# A nanobody against a bacterial HhH-GPD domain-containing protein

Our target was a bacterial HhH-GPD domain-containing protein, with this sequence: MWIPPKSPYDLLQERYWPNDWKILIVCLMLNQTSRKQVEPMIERFFDKWPTASDAAFADEEEMREVVKSLGMYNRRVKTIKNMSNQYLSGFENAKELYGCGKYADDAYRIFMKGDWQDVEPNDQALNKYHDWLKEENNVSV

We started from this nanobody, numbered sequentially along its chain: QVQLQESGGGLVQAGGSLRLSCAASGSIEDIYGMTWYRQAPGKQREWVATMFDNGTKNYASSVEGRFTLSRDNAKNTVYLQMNSLKPEDTAVYYCNLFYSGRRYWGQGTQVTVSS

A model of the two together, with the target as the first chain:
Amino acid sequence: MWIPPKSPYDLLQERYWPNDWKILIVCLMLNQTSRKQVEPMIERFFDKWPTASDAAFADEEEMREVVKSLGMYNRRVKTIKNMSNQYLSGFENAKELYGCGKYADDAYRIFMKGDWQDVEPNDQALNKYHDWLKEENNVSV
Amino acid sequence: QVQLQESGGGLVQAGGSLRLSCAASGSIEDIYGMTWYRQAPGKQREWVATMFDNGTKNYASSVEGRFTLSRDNAKNTVYLQMNSLKPEDTAVYYCNLFYSGRRYWGQGTQVTVSS
């Protein structure tokens, strides 16, 4: 069983392992935002909607209010609900899921699948974690 | 109920092109995305590409740059343009549609790329 190590960077994704849906939600929230914007609200989001089913069937107006501080909140609500519905039906690659591209796929591979060695992140924070992980495993010497 | 029909498969030489079509019938207002999978003999089904209702397109790394998704909303059809085909692309290609929280599958269309 793959267990991603805790890094000195304390990425938000590290906090939610082994919950893959929550890790994917964090990736969606970080799209066109910053950690400083997401961190104050993400626990409130998960308090209201702790599972993919809760999010999929959530009241849209209520969810809009929780994600409002991140901007683009109508689009974010649609993305979260659509991704959560697809998640419940199953997936093989994170890029199959609504709103999930390379960033979410890289994070999913690193934190959930453990096939991190072949991942080449473009995201700065994810890349710092990935470089640190290489050093911890003496892969790059 | 939603029904899917794939078409456009066939035999082509390496380097050639094919265009697959996936036509959806029925009520389609809540379609989140339309996805192509493929399965070669003796292999697991593999995700190829997805087009979402917002126009976003995602591709597997093995096909990116060679395959292109497009959509004709008037015909409720998604196309997969496959260029620079390789023998490794030989498979049955399946269209999959996500509608009202459910997945719907087509019957598949065979693509064979000869060397």
């Amino acid at each position: 069983m793959w267990i991603p190590p805790k890094s000195p960077y304390d990425l938000l994704q590290e906090r939610y392992w082994p919950n893959d849906w929550k890790i994917l939600i964090v990736c969606l929230m970080l799209n066109q935002t910053s950690r400083k914007q997401v961190e104050p609200m993400i626990e409130r989001f998960f308090d209201k909607w702790p599972t993919a089913s809760d999010a999929a069937f959530a009241d849209e107006e209520e969810m809009r209010e929780v994600v409002k501080s991140l901007g683009m909140y109508n689009r974010r609500v649609k993305t979260i609900k659509n991704m959560s519905n697809q998640y419940l039906s199953g997936f093989e690659n994170a890029k199959e899921l609504y709103g999930c591209g390379k960033y979410a796929d890289d994070a999913y591979r690193i934190f959930m699948k453990g096939d991190w060695q072949d991942v080449e992140p473009n995201d700065q924070a994810l890349n710092k974690y990935h470089d640190w992980l290489k050093e911890e495993n003496n892969v790059s010497v | 109920q939603v029904q899917l029909q794939e078409s456009g498969g066939g035999l082509v030489q390496a380097g050639g092109s094919l265009r697959l079509s996936c036509a959806a019938s029925g009520s389609i207002e809540d379609i989140y995305g339309m996805t192509w999978y493929r399965q070669a003999p003796g292999k697991q089904r593999e995700w190829v590409a997805t087009m979402f209702d917002n126009g976003t397109k995602n591709y597997a790394s093995s096909v990116e740059g060679r395959f292109t998704l497009s959509r004709d909303n008037a015909k409720n059809t998604v196309y997969l343009q496959m260029n620079s085909l390789k023998p490794e692309d030989t498979a049955v290609y399946y269209c999959n549609l996500f509608y009202s929280g459910r997945r719907y599958w087509g019957q598949g269309t065979q693509v064979t790329v000869s060397s």

Every structure and outcome here came from computer prediction, and none from a laboratory measurement.

## Y32G/Y59W/F98W

Binding-wise, Y32G/Y59W/F98W was predicted to be severely impaired. In the starting nanobody, Tyr32 of CDR1 lay against the target's Asn82 and Tyr98, the backbone of Tyr59 in CDR2 hydrogen-bonded to target Lys95, and Phe98 of CDR3 rested on target Asn85 and Gln86. The mutant could not be placed reliably, so we could not apportion blame. We kept the starting design.

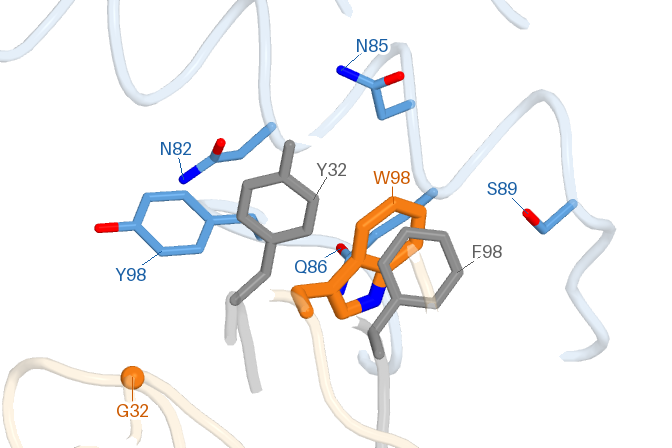
F98W and Y32G near target Asn82, Asn85, Gln86, Ser89 and Tyr98, with old side chains gray, new ones orange and target residues blue. Dashes in these pictures mark polar contacts in a single prediction; the text follows the consensus of the predictions, so the two can differ.

## I31F/Y32S

With I31F/Y32S, the starting design was outperformed as a predicted binder. Position 31 in CDR1 made no consistent target contact with either side chain. Next door, the smaller Ser32 still reached the target's Tyr98 but let go of Asn82. A large ring was evidently dispensable there, although the contacts did not explain the gain. This mutant became the current lead.

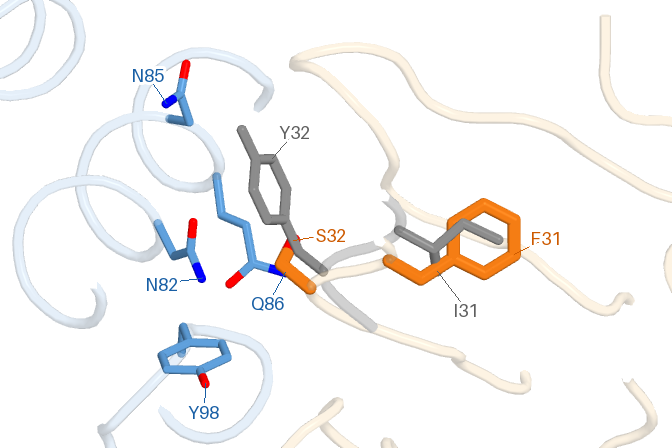
Y32S and I31F, with target Asn82, Asn85, Gln86 and Tyr98.

## S32V/T56D/Y59W

The computed effect of S32V/T56D/Y59W was favorable for binding. Val32 kept the target's Tyr98 and regained Asn82, perhaps because its branched, nonpolar side chain filled the space better than serine. In CDR2, position 56 stayed clear of the target, while Trp59 only grazed target Lys95, where tyrosine had made a backbone hydrogen bond. No single mutation could take the credit, and we carried all three forward.

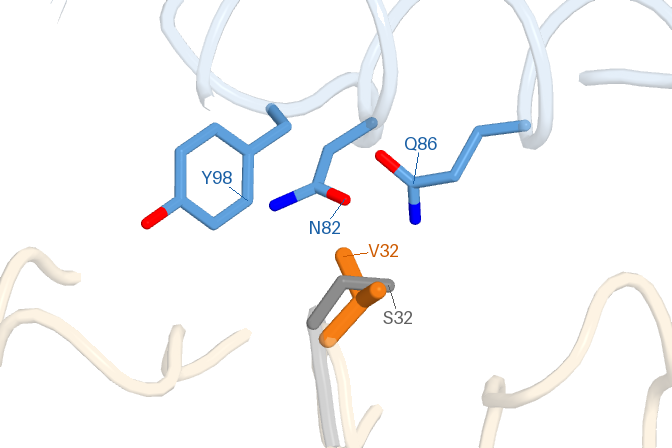
S32V beside target Asn82, Gln86 and Tyr98.

## N58D

For N58D, predicted binding was badly weakened. The binder's Asn58, in CDR2, had lain against target Lys95 and hydrogen-bonded to the backbone of Lys95 and Cys100. With aspartate, the nanobody adopted a different pose, in which Asp58 touched target Met72 and Asn74 and hydrogen-bonded to Asn74 and the Arg75 backbone. Aspartate has asparagine's shape but carries a charge and cannot donate a hydrogen bond, which probably made it a poor partner for the original stretch of backbone. We kept Asn58.

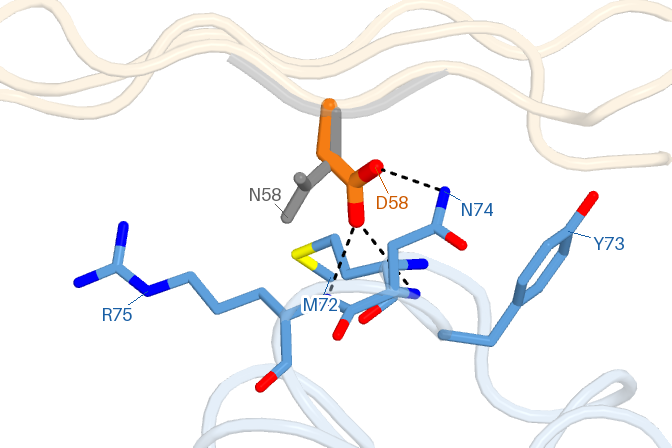
N58D, with the old binder laid onto the new pose near target Met72, Tyr73, Asn74 and Arg75.

## V32I/N58L/R103N

Against V32I/N58L/R103N, the current lead remained by far the better predicted binder. The mutant had no trustworthy pose. Isoleucine added bulk beside target Asn82 and Tyr98, and leucine could not reproduce the side-chain hydrogen bonds of the binder's Asn58. In CDR3, Arg103 had hydrogen-bonded to target Ser89 and the Gly90 backbone, a long reach for asparagine. Any of these might have mattered, and none was retained.

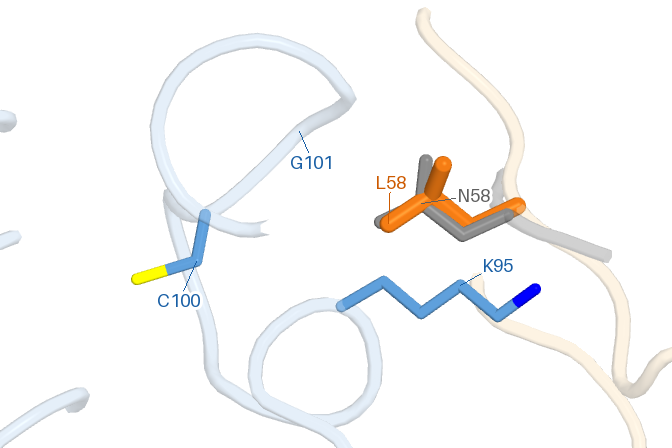
N58L beside target Lys95, Cys100 and Gly101.

## T50R/D53Y/F98S

T50R/D53Y/F98S had a strongly unfavorable effect on modelled binding, and we set it aside. In CDR2, Thr50 had just brushed target Glu96, while Asp53 had formed a salt bridge with target Lys78 and hydrogen-bonded to Tyr98. The binder's Phe98 had covered target Asn85, Gln86 and Ser89. No dependable complex emerged, plausibly because an acid and a broad ring vanished just as a bulky arginine arrived.

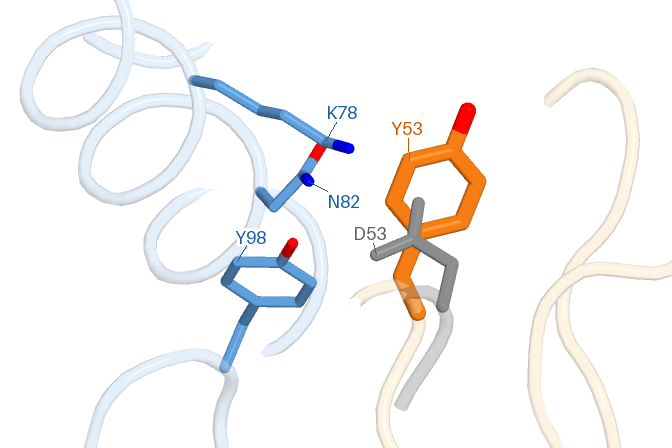
D53Y laid onto the earlier design's pose, with target Lys78, Asn82 and Tyr98.

## G101N

In binding terms, G101N was predicted to be essentially unchanged. The binder's Gly101, in CDR3, had only skimmed target Asn85, and asparagine settled against that residue more fully. So there was room for a side chain, but the extra contact brought no clear benefit. Glycine stayed.

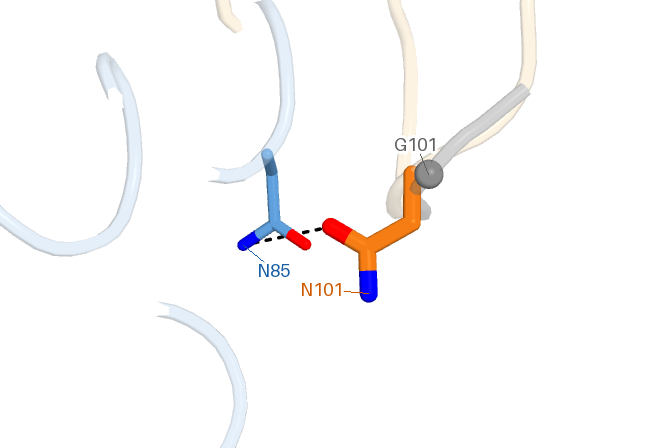
G101N next to target Asn85.

## M34Y

M34Y overtook the current lead in predicted binding. Neither methionine nor tyrosine at this CDR1 position touched the target consistently, so the contacts offered no explanation. Tyrosine may have helped support the binding loops from within the nanobody, but that was only a guess. We carried Tyr34 forward.

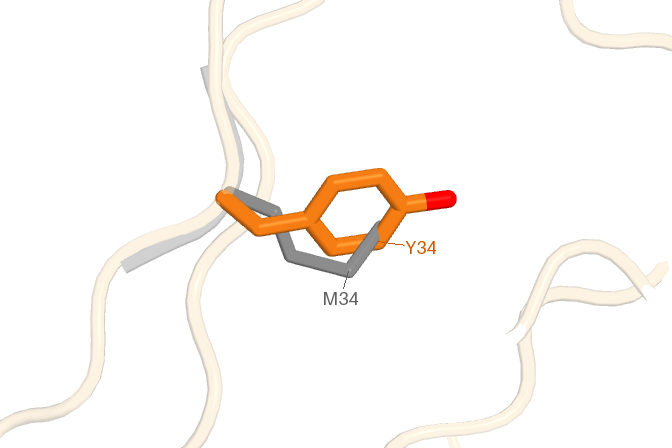
M34Y, with no target residue close enough to be drawn.

## D53L

The predicted effect of D53L on binding was heavily unfavorable. Leucine is close to aspartate in size, but it gave up the salt bridge to target Lys78 and the hydrogen bond to target Tyr98, hardly reaching either residue. The binder's Asn54 moved against that tyrosine without making up the loss. Because this mutation stood alone, we could infer that the site favored an acidic, hydrogen-bonding group. Asp53 remained.

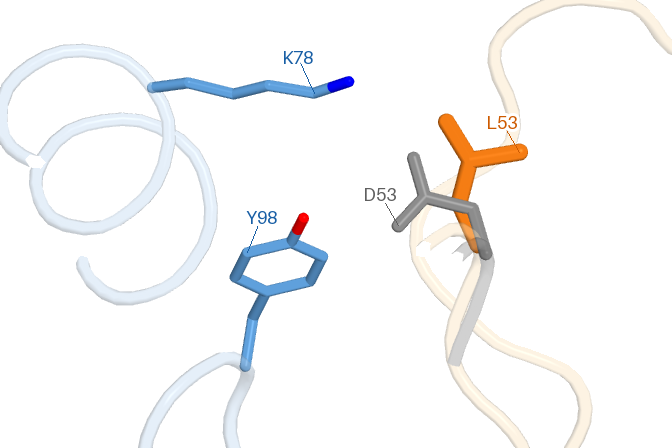
D53L with target Lys78 and Tyr98.

## F52Y

Modelled binding of F52Y was greatly impaired. The binder's Phe52, in CDR2, had nestled against target Glu96, Leu97 and Tyr98. Tyrosine kept the packing with Leu97 and Tyr98 and added hydrogen bonds to the backbone of Lys95, Glu96 and Leu97. Why did those not help? The contacts did not say, though burying a hydroxyl costs its interactions with water and may have strained a snug fit. We stayed with phenylalanine.

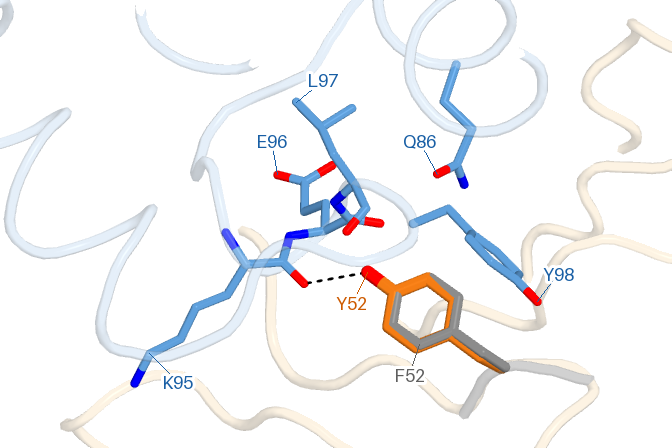
F52Y among target Gln86, Lys95, Glu96, Leu97 and Tyr98.

## F98Y

Faced with F98Y, the current lead was still expected to bind much better. The binder's new tyrosine stayed against target Asn85 and Gln86 and hydrogen-bonded to the Asn85 backbone, but it lost phenylalanine's contact with Ser89. The hydroxyl may have shifted the ring from its best position. Even this polar patch of target helix seemed to prefer the plain ring, which we kept.

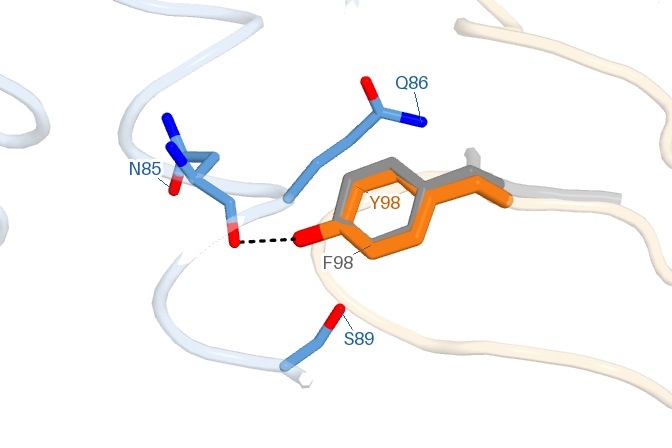
F98Y against target Asn85, Gln86 and Ser89.

## F52V/F98I

F52V/F98I proved highly unfavorable for predicted binding, with no convincing placement on the target. Both replacements were hydrophobic, but shorter, branched side chains probably could not cover what the rings had: target Glu96, Leu97 and Tyr98 for Phe52, and Asn85, Gln86 and Ser89 for Phe98. We could not separate the two effects, and adopted neither mutation.

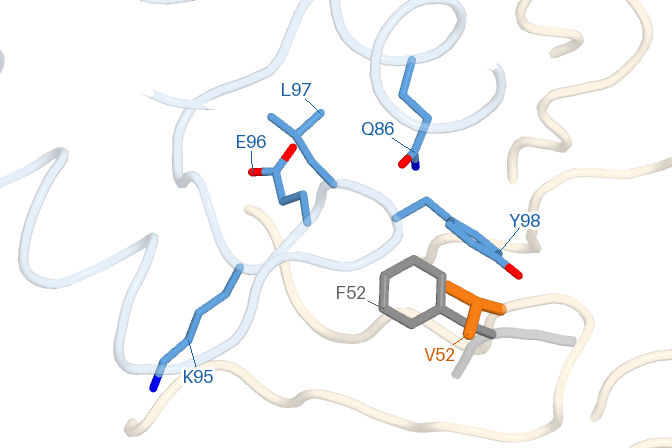
F52V with target Gln86, Lys95, Glu96, Leu97 and Tyr98.

## F52Y/N54D/F98D

As for binding, F52Y/N54D/F98D was computed to be much worse. The binder's Tyr52 repeated its hydrogen bonds to the target backbone. Position 54 in CDR2 traded a glancing contact with target Tyr98 for a salt bridge to Arg75, and Asp98 hydrogen-bonded to target Gln86 but lost the ring's packing. Elsewhere, the binder's Val32 left Gln86, and framework Tyr37 lost its hold on target Glu96. The new polar contacts apparently could not offset those losses, and the current lead stood.

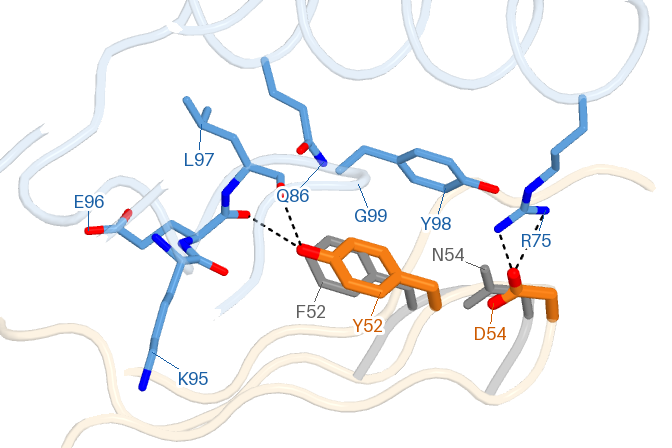
F52Y and N54D, with target Arg75, Gln86, Lys95, Glu96, Leu97, Tyr98 and Gly99.

## V32S/F98H

The current lead also stayed far ahead of V32S/F98H in predicted binding. The binder's Val32 had touched target Asn82, Gln86 and Tyr98, whereas serine merely brushed Gln86. His98 kept target Gln86 and hydrogen-bonded to Ser89 but lost Asn85. The binder's Arg103, in turn, gave up its bond to Ser89 and formed a salt bridge with target Glu96. Ser32 had been tolerated earlier, so histidine was the likelier culprit, though we never saw it alone.

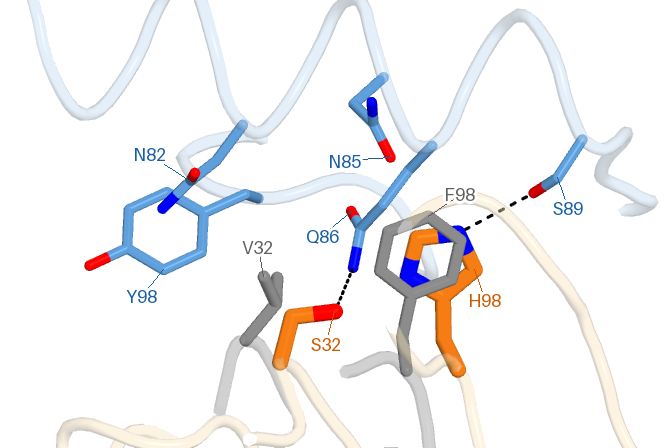
F98H and V32S, with target Asn82, Asn85, Gln86, Ser89 and Tyr98.

## N58Y/F98G/R103Y

The modelled effect of N58Y/F98G/R103Y on binding was sharply negative, and the pose became too uncertain to read. Tyrosines replaced the binder's hydrogen-bonding groups at target Lys95 and Cys100 and at Ser89 and Gly90, while glycine removed the ring between those contacts and the target's Asn85. Disturbing so much at once was probably too costly, and we kept none of it.

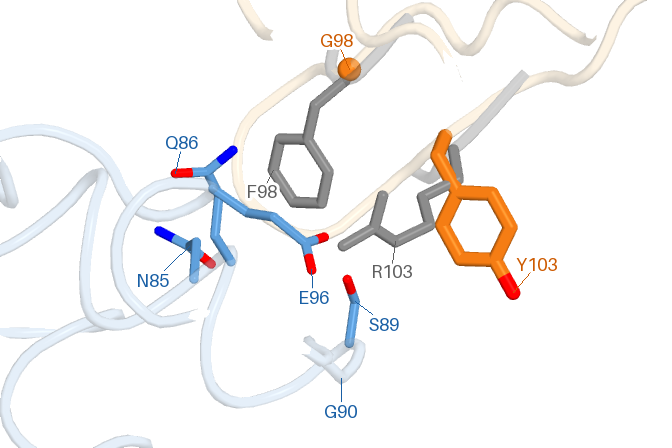
R103Y and F98G laid onto the earlier design's pose, with target Asn85, Gln86, Ser89, Gly90 and Glu96.

## N58D/W59M/R103H

Predicted binding of N58D/W59M/R103H was deeply impaired, and the nanobody again changed pose. Its Asp58 went to target Met72, Asn74 and Arg75. The backbone at position 59, which in the current lead hydrogen-bonded to target Lys95, now bonded to Asn74. His103 lacked arginine's bonds to target Ser89 and Gly90 and only grazed Gln32 and Thr33. N58D alone had produced the same contacts at position 58, so it probably drove the move. The current lead was unchanged.

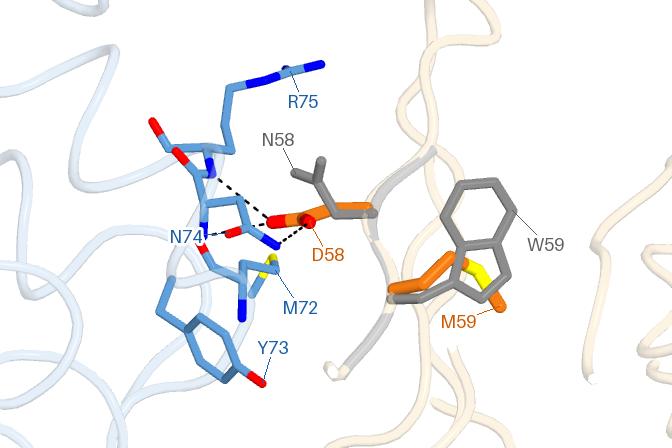
N58D and W59M, with the old binder laid onto the new pose near target Met72, Tyr73, Asn74 and Arg75.

## F52P/D53I/F98I

Set beside F52P/D53I/F98I, the current lead was predicted to be the far stronger binder. The mutant yielded no reliable complex and was dropped. It lacked the ring against target Leu97 and Tyr98, the acid facing Lys78, and the ring against Asn85, Gln86 and Ser89. Proline may also have distorted CDR2, but the individual costs could not be separated.

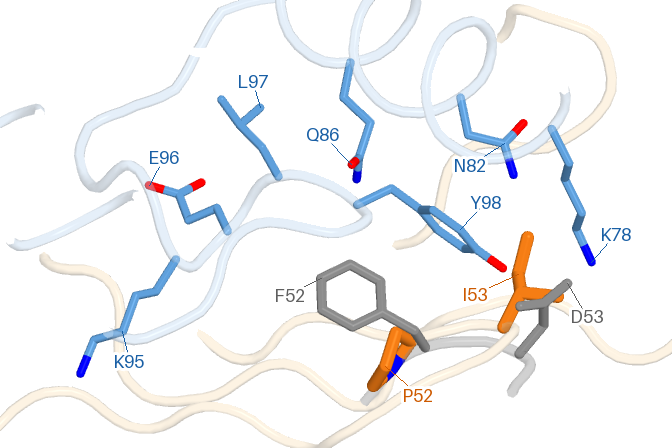
F52P and D53I laid onto the earlier design's pose, with target Lys78, Asn82, Gln86, Lys95, Glu96, Leu97 and Tyr98.

## What this target wanted from a binder

The best design carried I31F/Y32V/M34Y/T56D/Y59W. It had a confidently modelled interface and was predicted to bind far better than the starting nanobody.

Its sequence was: QVQLQESGGGLVQAGGSLRLSCAASGSIEDFVGYTWYRQAPGKQREWVATMFDNGDKNWASSVEGRFTLSRDNAKNTVYLQMNSLKPEDTAVYYCNLFYSGRRYWGQGTQVTVSS

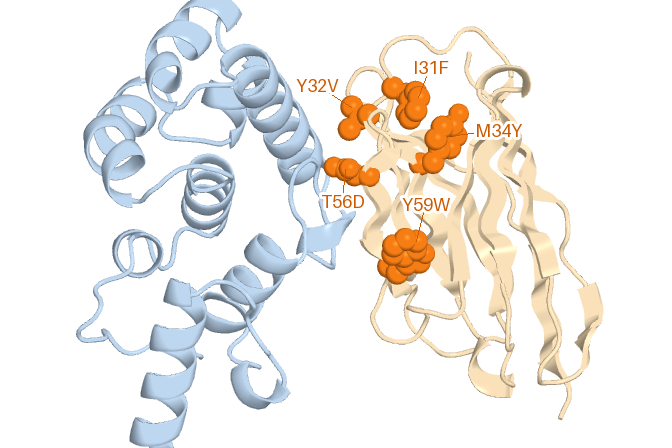
The final complex, with the target pale blue, the binder pale orange and the side chains that differ from the start as orange spheres.

So what did the predictions favor? The clearest preferences, each backed by a single mutation, lay at four binder positions. They favored a plain aromatic ring at Phe52, against target Glu96, Leu97 and Tyr98, and another at Phe98, against target Asn85, Gln86 and Ser89. They favored an acid at Asp53, facing target Lys78 and Tyr98, and a neutral amide at Asn58, bonding to the target backbone at Lys95 and Cys100.

Around that core, the binder's compact Val32 fitted against target Asn82, Gln86 and Tyr98, and its Trp59 reached Lys95 through the backbone. Its long Arg103 bonded to target Ser89 and Gly90, though we never changed it alone. The framework took part too, although we left it untested: Tyr37 hydrogen-bonded to target Glu96, Arg45 formed a salt bridge with Glu92, and Trp47 lay over Asn93, Lys95 and Glu96.

The predicted gains came from mutants that left the core intact and changed its surroundings, including Tyr34, which had no consistent target contact. The predictions argued against adding a hydroxyl to either phenylalanine, replacing Asp53 with a hydrophobic side chain, or putting an acid at position 58, even where the change brought new hydrogen bonds.